# Designing a minibinder against Cse60

A histidine near the end of a strand marks one side of the binding site on Cse60, a protein from Nitrosocosmicus annotated as a sporulation protein. The target shown may be a single domain of it.

Target sequence: MNMTRVKIYHNQQLSDLEKNINEFLKKEEVRRLIDVKFIANSQNDVENYAALILYEENMNPDKEDPQIYE

Starting binder, 93 residues: SKKTKIINFTTTVPAPVKDDKDPDKLIIVPLTFNFTQTITMDDGNLSSEPDILVMYDSDVKDEDAIRYQLDLILTGILIFIVENQDEIKKLFN

Predicted complex (target, then binder):
Amino acid sequence: MNMTRVKIYHNQQLSDLEKNINEFLKKEEVRRLIDVKFIANSQNDVENYAALILYEENMNPDKEDPQIYE
Amino acid sequence: SKKTKIINFTTTVPAPVKDDKDPDKLIIVPLTFNFTQTITMDDGNLSSEPDILVMYDSDVKDEDAIRYQLDLILTGILIFIVENQDEIKKLFN
């Protein structure tokens, strides 16, 4: 069974946020991108950009329980 | 330098979902979402470790209703992050 997970980034420069998102989406743990939520605001002359990546994580179905040898 | 905090929260929302016995009918059930987030601050930039989403206390199979409520919660988290940077930074003092 694949697990649904969330990754969040916040940056004050949009280029940094874009880099973080693209680098994360390349990771092997990301089986399927479900959604990217994005928001930006400018309060008190400070830019804030945030993204939330909703994705399915790859679960290794071949993992076995540890065995105890006697 | 890199600083890390762990946040746990649980929220329960009453949600209309399709009845398993009669899909044309809606029933109101409690949906509970449990989040564990590890938040990292590095040079004023925030990131999280991938969170584990845990949904429980439902035999309901209406995945669209569950996703709708999840989307509302996640959007609220993003709004909170961009609107409350000073409060979030206090976690790392």

In the starting model, the binder's first helix lies across the target's strands, from Asp35 and Leu54 to His10 and Asn41. Each step applies substitutions to the baseline, the best design so far. Every structure and binding outcome here is computed; none is measured.

## Step 1

Is predicted binding gained or reduced with Thr11Ile, Pro23Asp and Pro50Tyr? Gained, by a large margin.

Binder positions 11 and 23 make no steady contact before or after. In the binder's third strand, Pro50 only grazes the target, whereas Tyr50 packs against target Ile8 and hydrogen-bonds with it backbone to backbone. Proline lacks the amide hydrogen used in strand pairing, so its removal plausibly explains the gain, though it is not tested alone. All three substitutions enter the baseline.

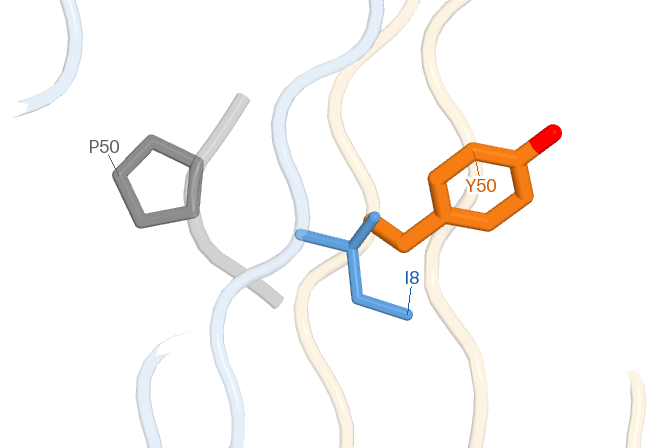
Pro50Tyr beside target Ile8, with the old side chain gray, the new one orange and target residues blue. Only one of the repeated predictions is pictured each time, with dashes for its possible hydrogen bonds; some don't hold up in repeat predictions, and the text doesn't count them.

## Step 2

Do Asp51Gln and Val82Gln affect how the binder binds? They seem to: predicted binding weakens sharply.

On the binder's strand, Asp51 trades salt bridges with target Arg5 and Lys7 for hydrogen bonds to Lys7 and Tyr55. On its helix, Gln82 gives up valine's packing against target Ile39 and Asn41, reaching Gln43 and hydrogen-bonding to Asn48. The pose shifts, and losing either the charge pairing or the nonpolar fit could be responsible. The baseline stays.

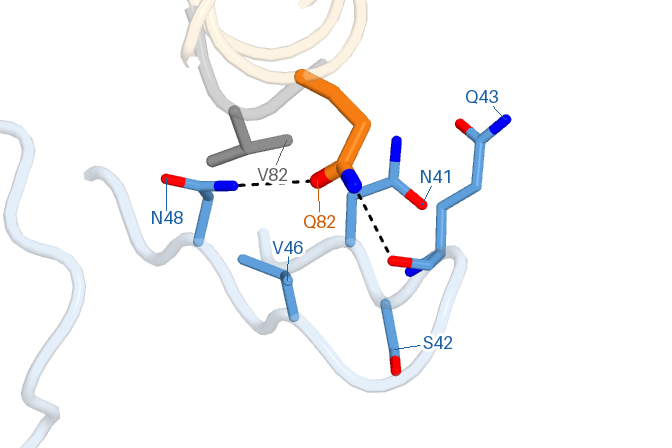
Val82Gln near target Asn41, Gln43 and Asn48.

## Step 3

Would Gly44Ala and Ile81Leu set this binder back? Yes, modelled binding worsens greatly.

Binder loop position 44 only brushes target Gln12 either way. On the helix, Ile81 packs against target Ile8 and His10, but Leu81 keeps only His10. Isoleucine's branching may fit better here, or the loop may need glycine's flexibility. Neither substitution is kept.

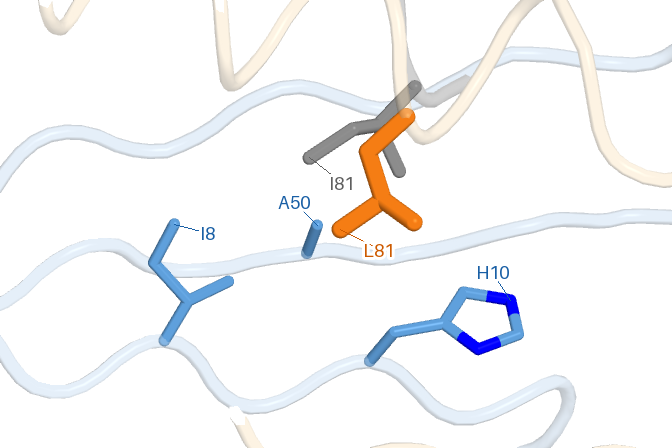
Ile81Leu with target Ile8, His10 and Ala50.

## Step 4

Should Leu70Arg and Thr75Ala be prioritized when choosing binders to make? There is no particular reason to; predicted binding is about the same.

Both original helix residues lie at the fringe. Binder Arg70 packs against target Leu54, which leucine scarcely reaches, and Ala75 loses a faint contact with target Lys37. The binder's salt bridges from Arg67 to target Asp35 and from Asp71 to target Lys37 also vanish, suggesting they are dispensable. The baseline is unchanged.

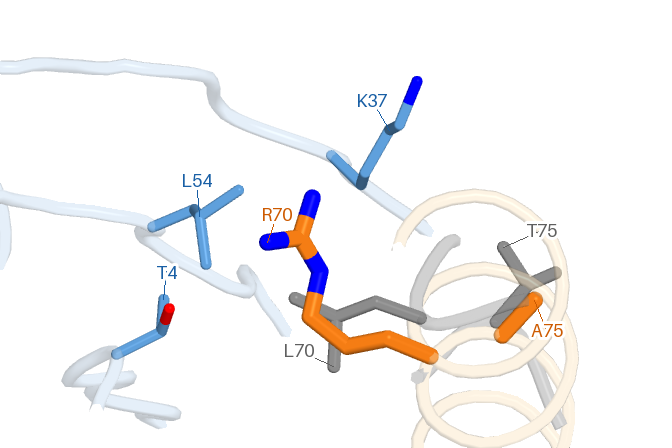
Leu70Arg and Thr75Ala near target Thr4, Lys37 and Leu54.

## Step 5

Do Tyr50Phe, Leu70Ile and Val82Leu raise or lower computed binding? They lower it substantially.

Binder Phe50 preserves tyrosine's contacts with target Ile8, and position 70 stays peripheral. Leu82 retains valine's partners and adds target Ala40, but nearby binder Ile81 and Gln85 lose target Ile8 and His10, respectively. The longer side chain may nudge the helix out of place, although its effect is not isolated. The baseline stands.

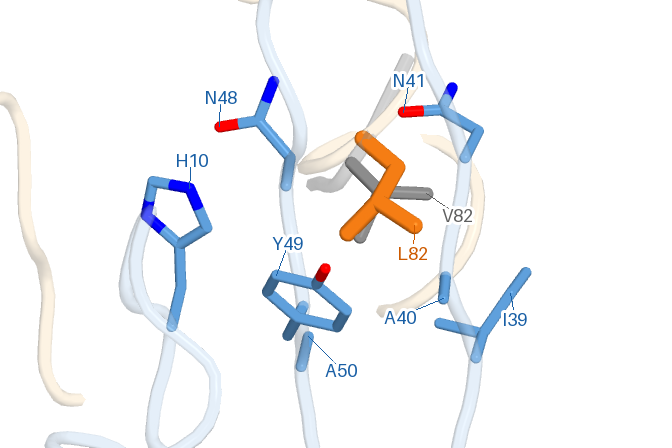
Val82Leu among target Ile39, Ala40, Asn41 and Asn48.

## Step 6

Do Ser47Met and Leu74His make a difference? Apparently so: predicted binding weakens.

Binder Met47 packs against target Asn11, which serine hardly touches. On the helix, Leu74 rests on target Val6 and Leu52. His74 leaves Val6, reaches residues including Ile8, Phe38 and Ile39, and hydrogen-bonds to the Leu52 backbone. Burying a polar ring on this largely nonpolar surface may cost more than those contacts repay. Both substitutions are dropped.

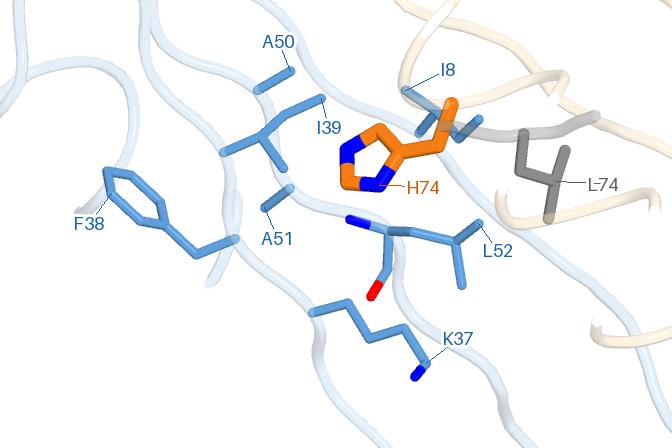
Leu74His among target Ile8, Phe38, Ile39 and Leu52.

## Step 7

Would Val54Ala, Ile79Val and Ile81Asn be a setback? Yes, a large one for predicted binding.

Binder position 54 loses its backbone pairing with target Thr4, position 79 loses target Ile39, and position 81 keeps target His10 but loses Ile8. Alanine favors strands less than valine does, and both helix substitutions remove nonpolar surface, so the damage may be shared. None is carried forward.

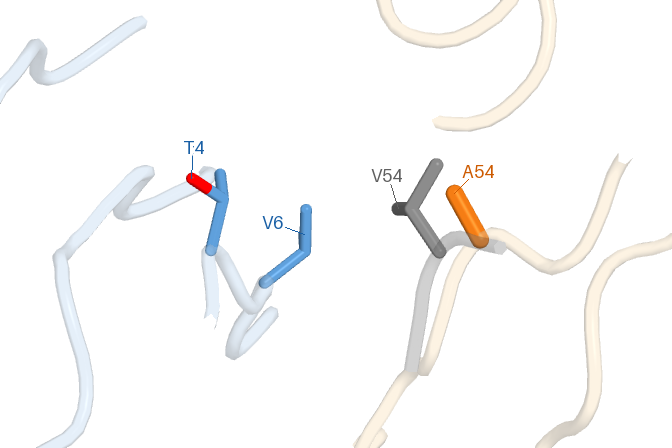
Val54Ala beside target Thr4 and Val6.

## Step 8

Do Ser48Phe and Leu78Tyr deserve priority? No; expected binding falls steeply.

In the baseline, binder Ser48 pairs with the backbone of target His10, while Leu78 nestles among target Lys37, Phe38, Ile39 and Ala50 through Leu52. The variant cannot be placed reliably, so its contacts are unknown. Either aromatic ring might be too bulky for its spot. The baseline remains.

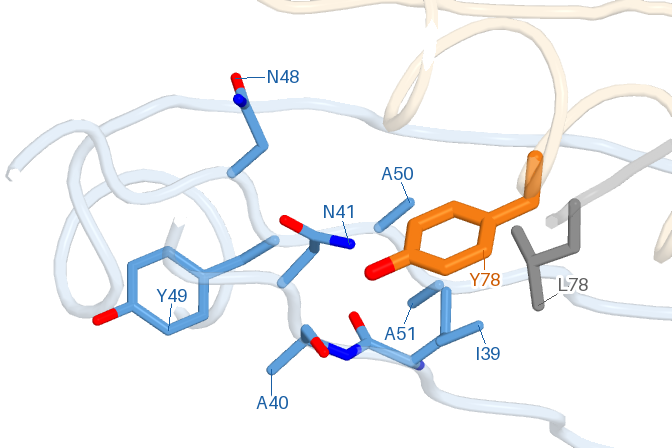
Leu78Tyr, overlaid on the baseline pose, near target Ile39, Ala50 and Ala51.

## Step 9

Is predicted binding gained or reduced with Thr75His, Leu78Ile and Gln85Leu? Neither; it is essentially unchanged.

Binder His75 picks up target Ile39. Ile78 keeps target Ile39 and Ala50 and adds Asn48, while losing leucine's other partners. In the second helix, Leu85 gives up glutamine's packing on target His10 and Asn48. Position 78 appears to tolerate another aliphatic residue of the same size, possibly with help from His75. The baseline is retained.

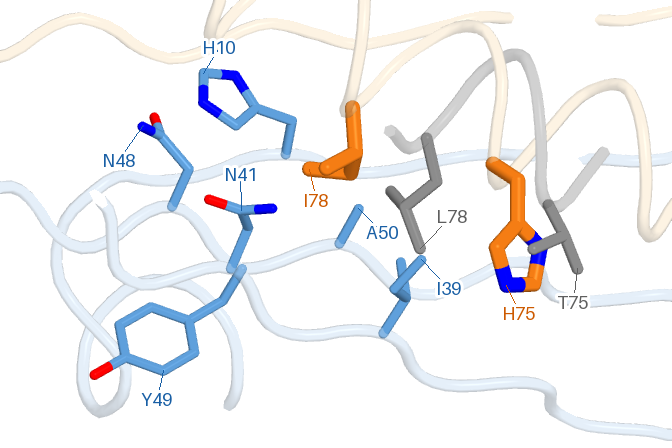
Leu78Ile and Thr75His near target Ile39, Asn48 and Ala50.

## Step 10

Do Leu53Tyr and Ile79Met affect binding? In the prediction, they don't appear to.

Binder Tyr53 keeps leucine's packing on target Met3 but loses Arg5, and neighboring Val54 unpairs from target Thr4. Binder Met79 leaves target Ile39 and just skims Asn41. These outer contacts seem to matter little, which hints that Ile81Asn may have been the costly part of step 7. Nothing is adopted.

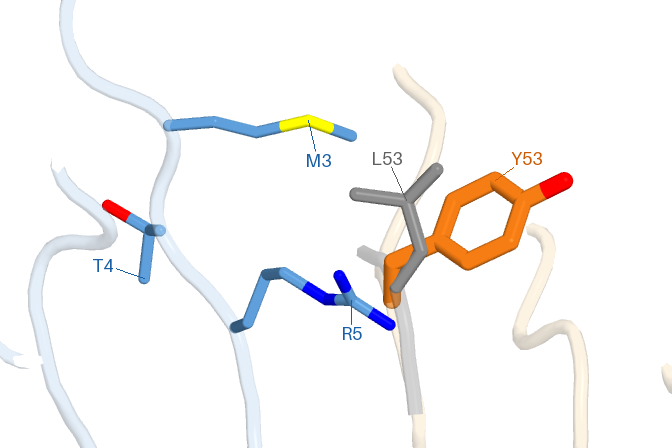
Leu53Tyr beside target Met3, Thr4 and Arg5.

## Step 11

Would Arg67Lys and Glu83Asn move the design backward? No, predicted binding more or less stands still.

Binder Lys67 reproduces arginine's salt bridge with target Asp35 and its packing on Leu54, as suits another long, positive side chain. Further along the helix, Asn83 hydrogen-bonds to target Asn41, which glutamate only grazes, without evident net benefit. The baseline holds.

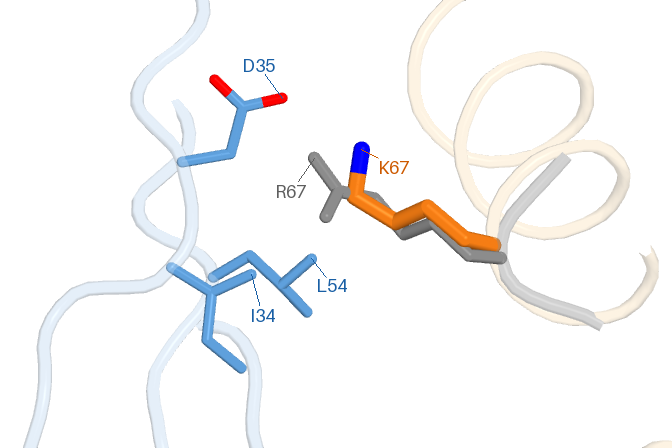
Arg67Lys near target Ile34, Asp35 and Leu54.

## Step 12

Should a binder with Leu78Trp and Lys89Phe be high on the list to make? No; computed binding drops heavily.

Of leucine's partners, binder Trp78 retains only target Ile39 and Ala50. Its helix neighbors Ile79, Ile81 and Val82 lose target Ile39, Ile8 and Asn41, respectively, as though the large ring props the helix away. Binder Phe89 loses only lysine's faint touch on target Gln12, making tryptophan the likelier cause. Both are discarded.

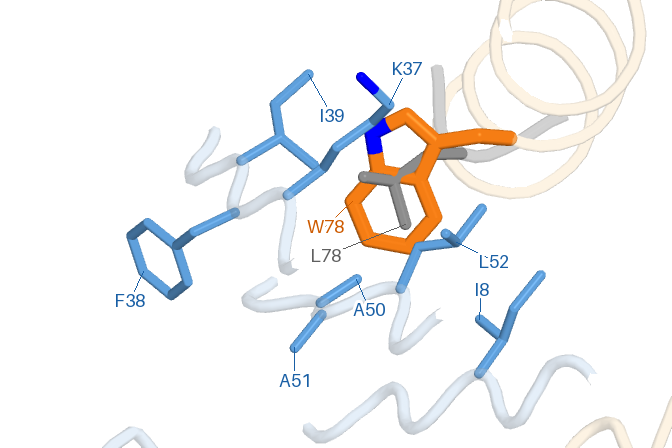
Leu78Trp with target Ile8, Ile39, Ala50 and Leu52.

## Step 13

Is modelled binding raised or lowered by Val54Thr, Ile77Val and Lys89Arg? Neither, to any clear degree.

Binder Thr54 loses the backbone pairing with target Thr4. Binder Val77 and Arg89 turn glancing contacts into packing on target Ile8 and a hydrogen bond to target Gln12, respectively. These changes may cancel, or each may be minor. The baseline carries on.

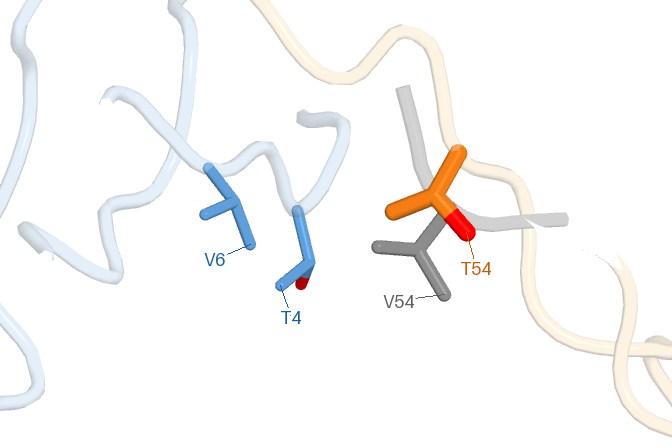
Val54Thr beside target Thr4 and Val6.

## Step 14

Do Tyr50Glu and Leu70Gln change how the binder binds? They seem to: predicted binding is much weaker.

No dependable pose emerges. Binder Leu70 is peripheral and accepts arginine in step 4, so suspicion falls on position 50. Glutamate there replaces the ring that covers target Ile8 with a charge, and also favors strands less. Neither substitution stays.

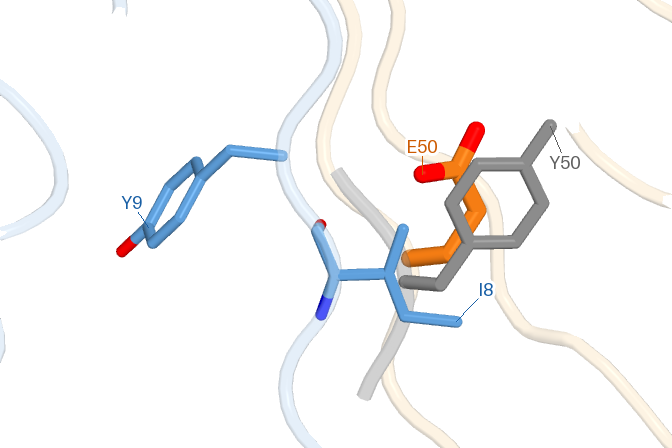
Tyr50Glu beside target Ile8 and Tyr9.

## Step 15

Would Gln85Pro and Lys89Gln be a move backward? No, a move forward: predicted binding improves.

Binder Pro85 keeps glutamine's packing on target Asn48 but releases His10, and Gln89 has no lasting contact where lysine brushes target Gln12. Binder Leu46 and Ser48 gain contacts with target His10, but these also appear in poorer variants, so the contacts do not explain the improvement. Proline may stiffen the start of the second helix. Both substitutions join the baseline.

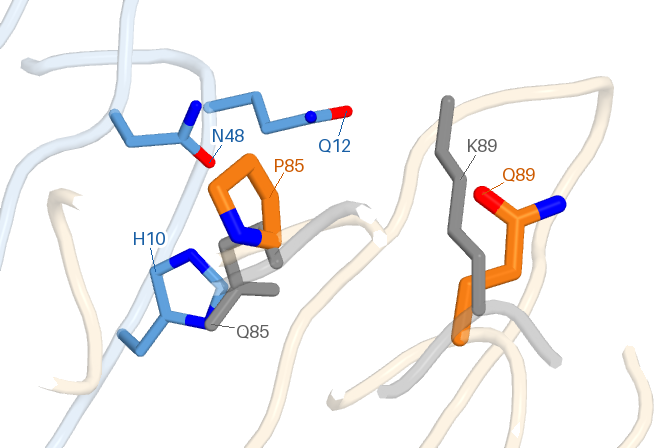
Gln85Pro and Lys89Gln near target His10, Gln12 and Asn48.

## Step 16

Are Glu49Gln, Leu78Phe and Pro85Asn worth prioritizing? No; predicted binding falls a long way.

Binder Gln49 reduces a salt bridge with target Lys7 to a hydrogen bond, and Asn85 swaps proline's contact with target Asn48 for His10. Binder Phe78 keeps leucine's partners and adds target Ile8 and Phe38, yet touching more need not mean fitting better. Crowding, lost charge and the lost proline could each contribute. The baseline is kept.

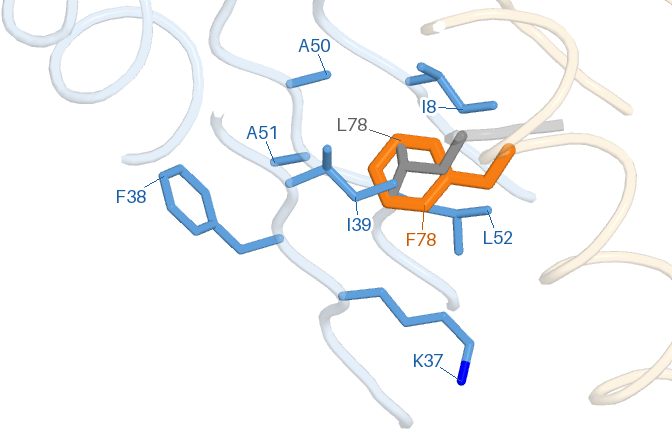
Leu78Phe among target Ile8, Phe38, Ile39 and Leu52.

## Step 17

Is predicted binding gained or reduced with Tyr50Glu and Asp51Trp? Greatly reduced.

Binder Glu50 leaves target Ile8 and takes over Asp51's salt bridge with target Arg5, close to the like charge of target Glu29. Binder Trp51 now pairs with target Val6, and binder Glu49 with target Ile8. The strand appears to slip by one residue, turning glutamate toward the charged face and sacrificing backbone bonds to target His10 and Gln12. The pair is rejected.

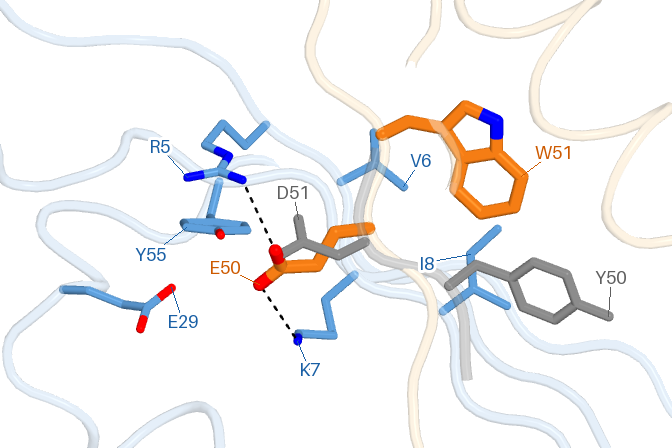
Tyr50Glu and Asp51Trp near target Arg5, Val6, Ile8 and Glu29.

## What this target wants from a binder

The best design comes from step 15 and carries Thr11Ile, Pro23Asp, Pro50Tyr, Gln85Pro and Lys89Gln. Its modelled interface is confident, and its predicted binding is far better than at the start.

Final binder: SKKTKIINFTITVPAPVKDDKDDDKLIIVPLTFNFTQTITMDDGNLSSEYDILVMYDSDVKDEDAIRYQLDLILTGILIFIVENPDEIQKLFN

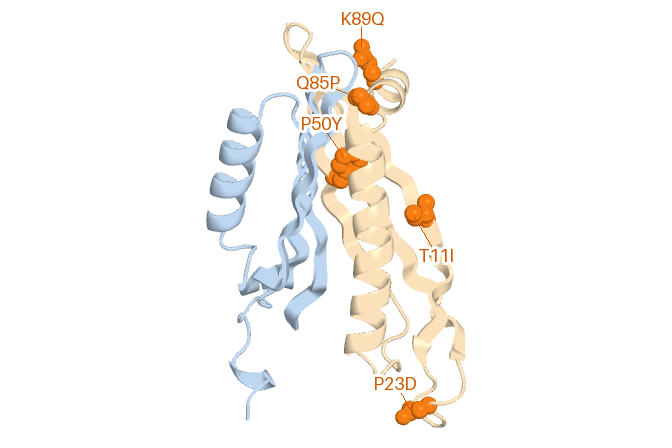
The final complex, with the target pale blue, the binder pale orange and side chains that differ from the start as orange spheres.

Because substitutions come in groups, the lessons for single positions are inferences. The predictions favor a binder strand whose residues 48, 50 and 52 pair with target His10, Ile8 and Val6. They prefer a small serine at 48, tyrosine at 50 and nonpolar isoleucine at 52, alternating with acidic residues at 49 and 51 that face target Lys7 and Arg5. Proline or glutamate at 50 is best avoided.

On the binder's helix, they favor aliphatic side chains: Leu74 against target Val6 and Leu52, leucine or isoleucine at 78 against target Ile39 and Ala50, Ile81 against target Ile8 and His10, and Val82 against target Ile39 and Asn41. Every variant with an aromatic residue at 78, a polar one at 74, 81 or 82, or leucine at 81 or 82 fares worse.

Just beyond that helix, the predictions favor Pro85 together with Gln89, while binder positions 53, 67, 70, 75 and 79 allow some variation.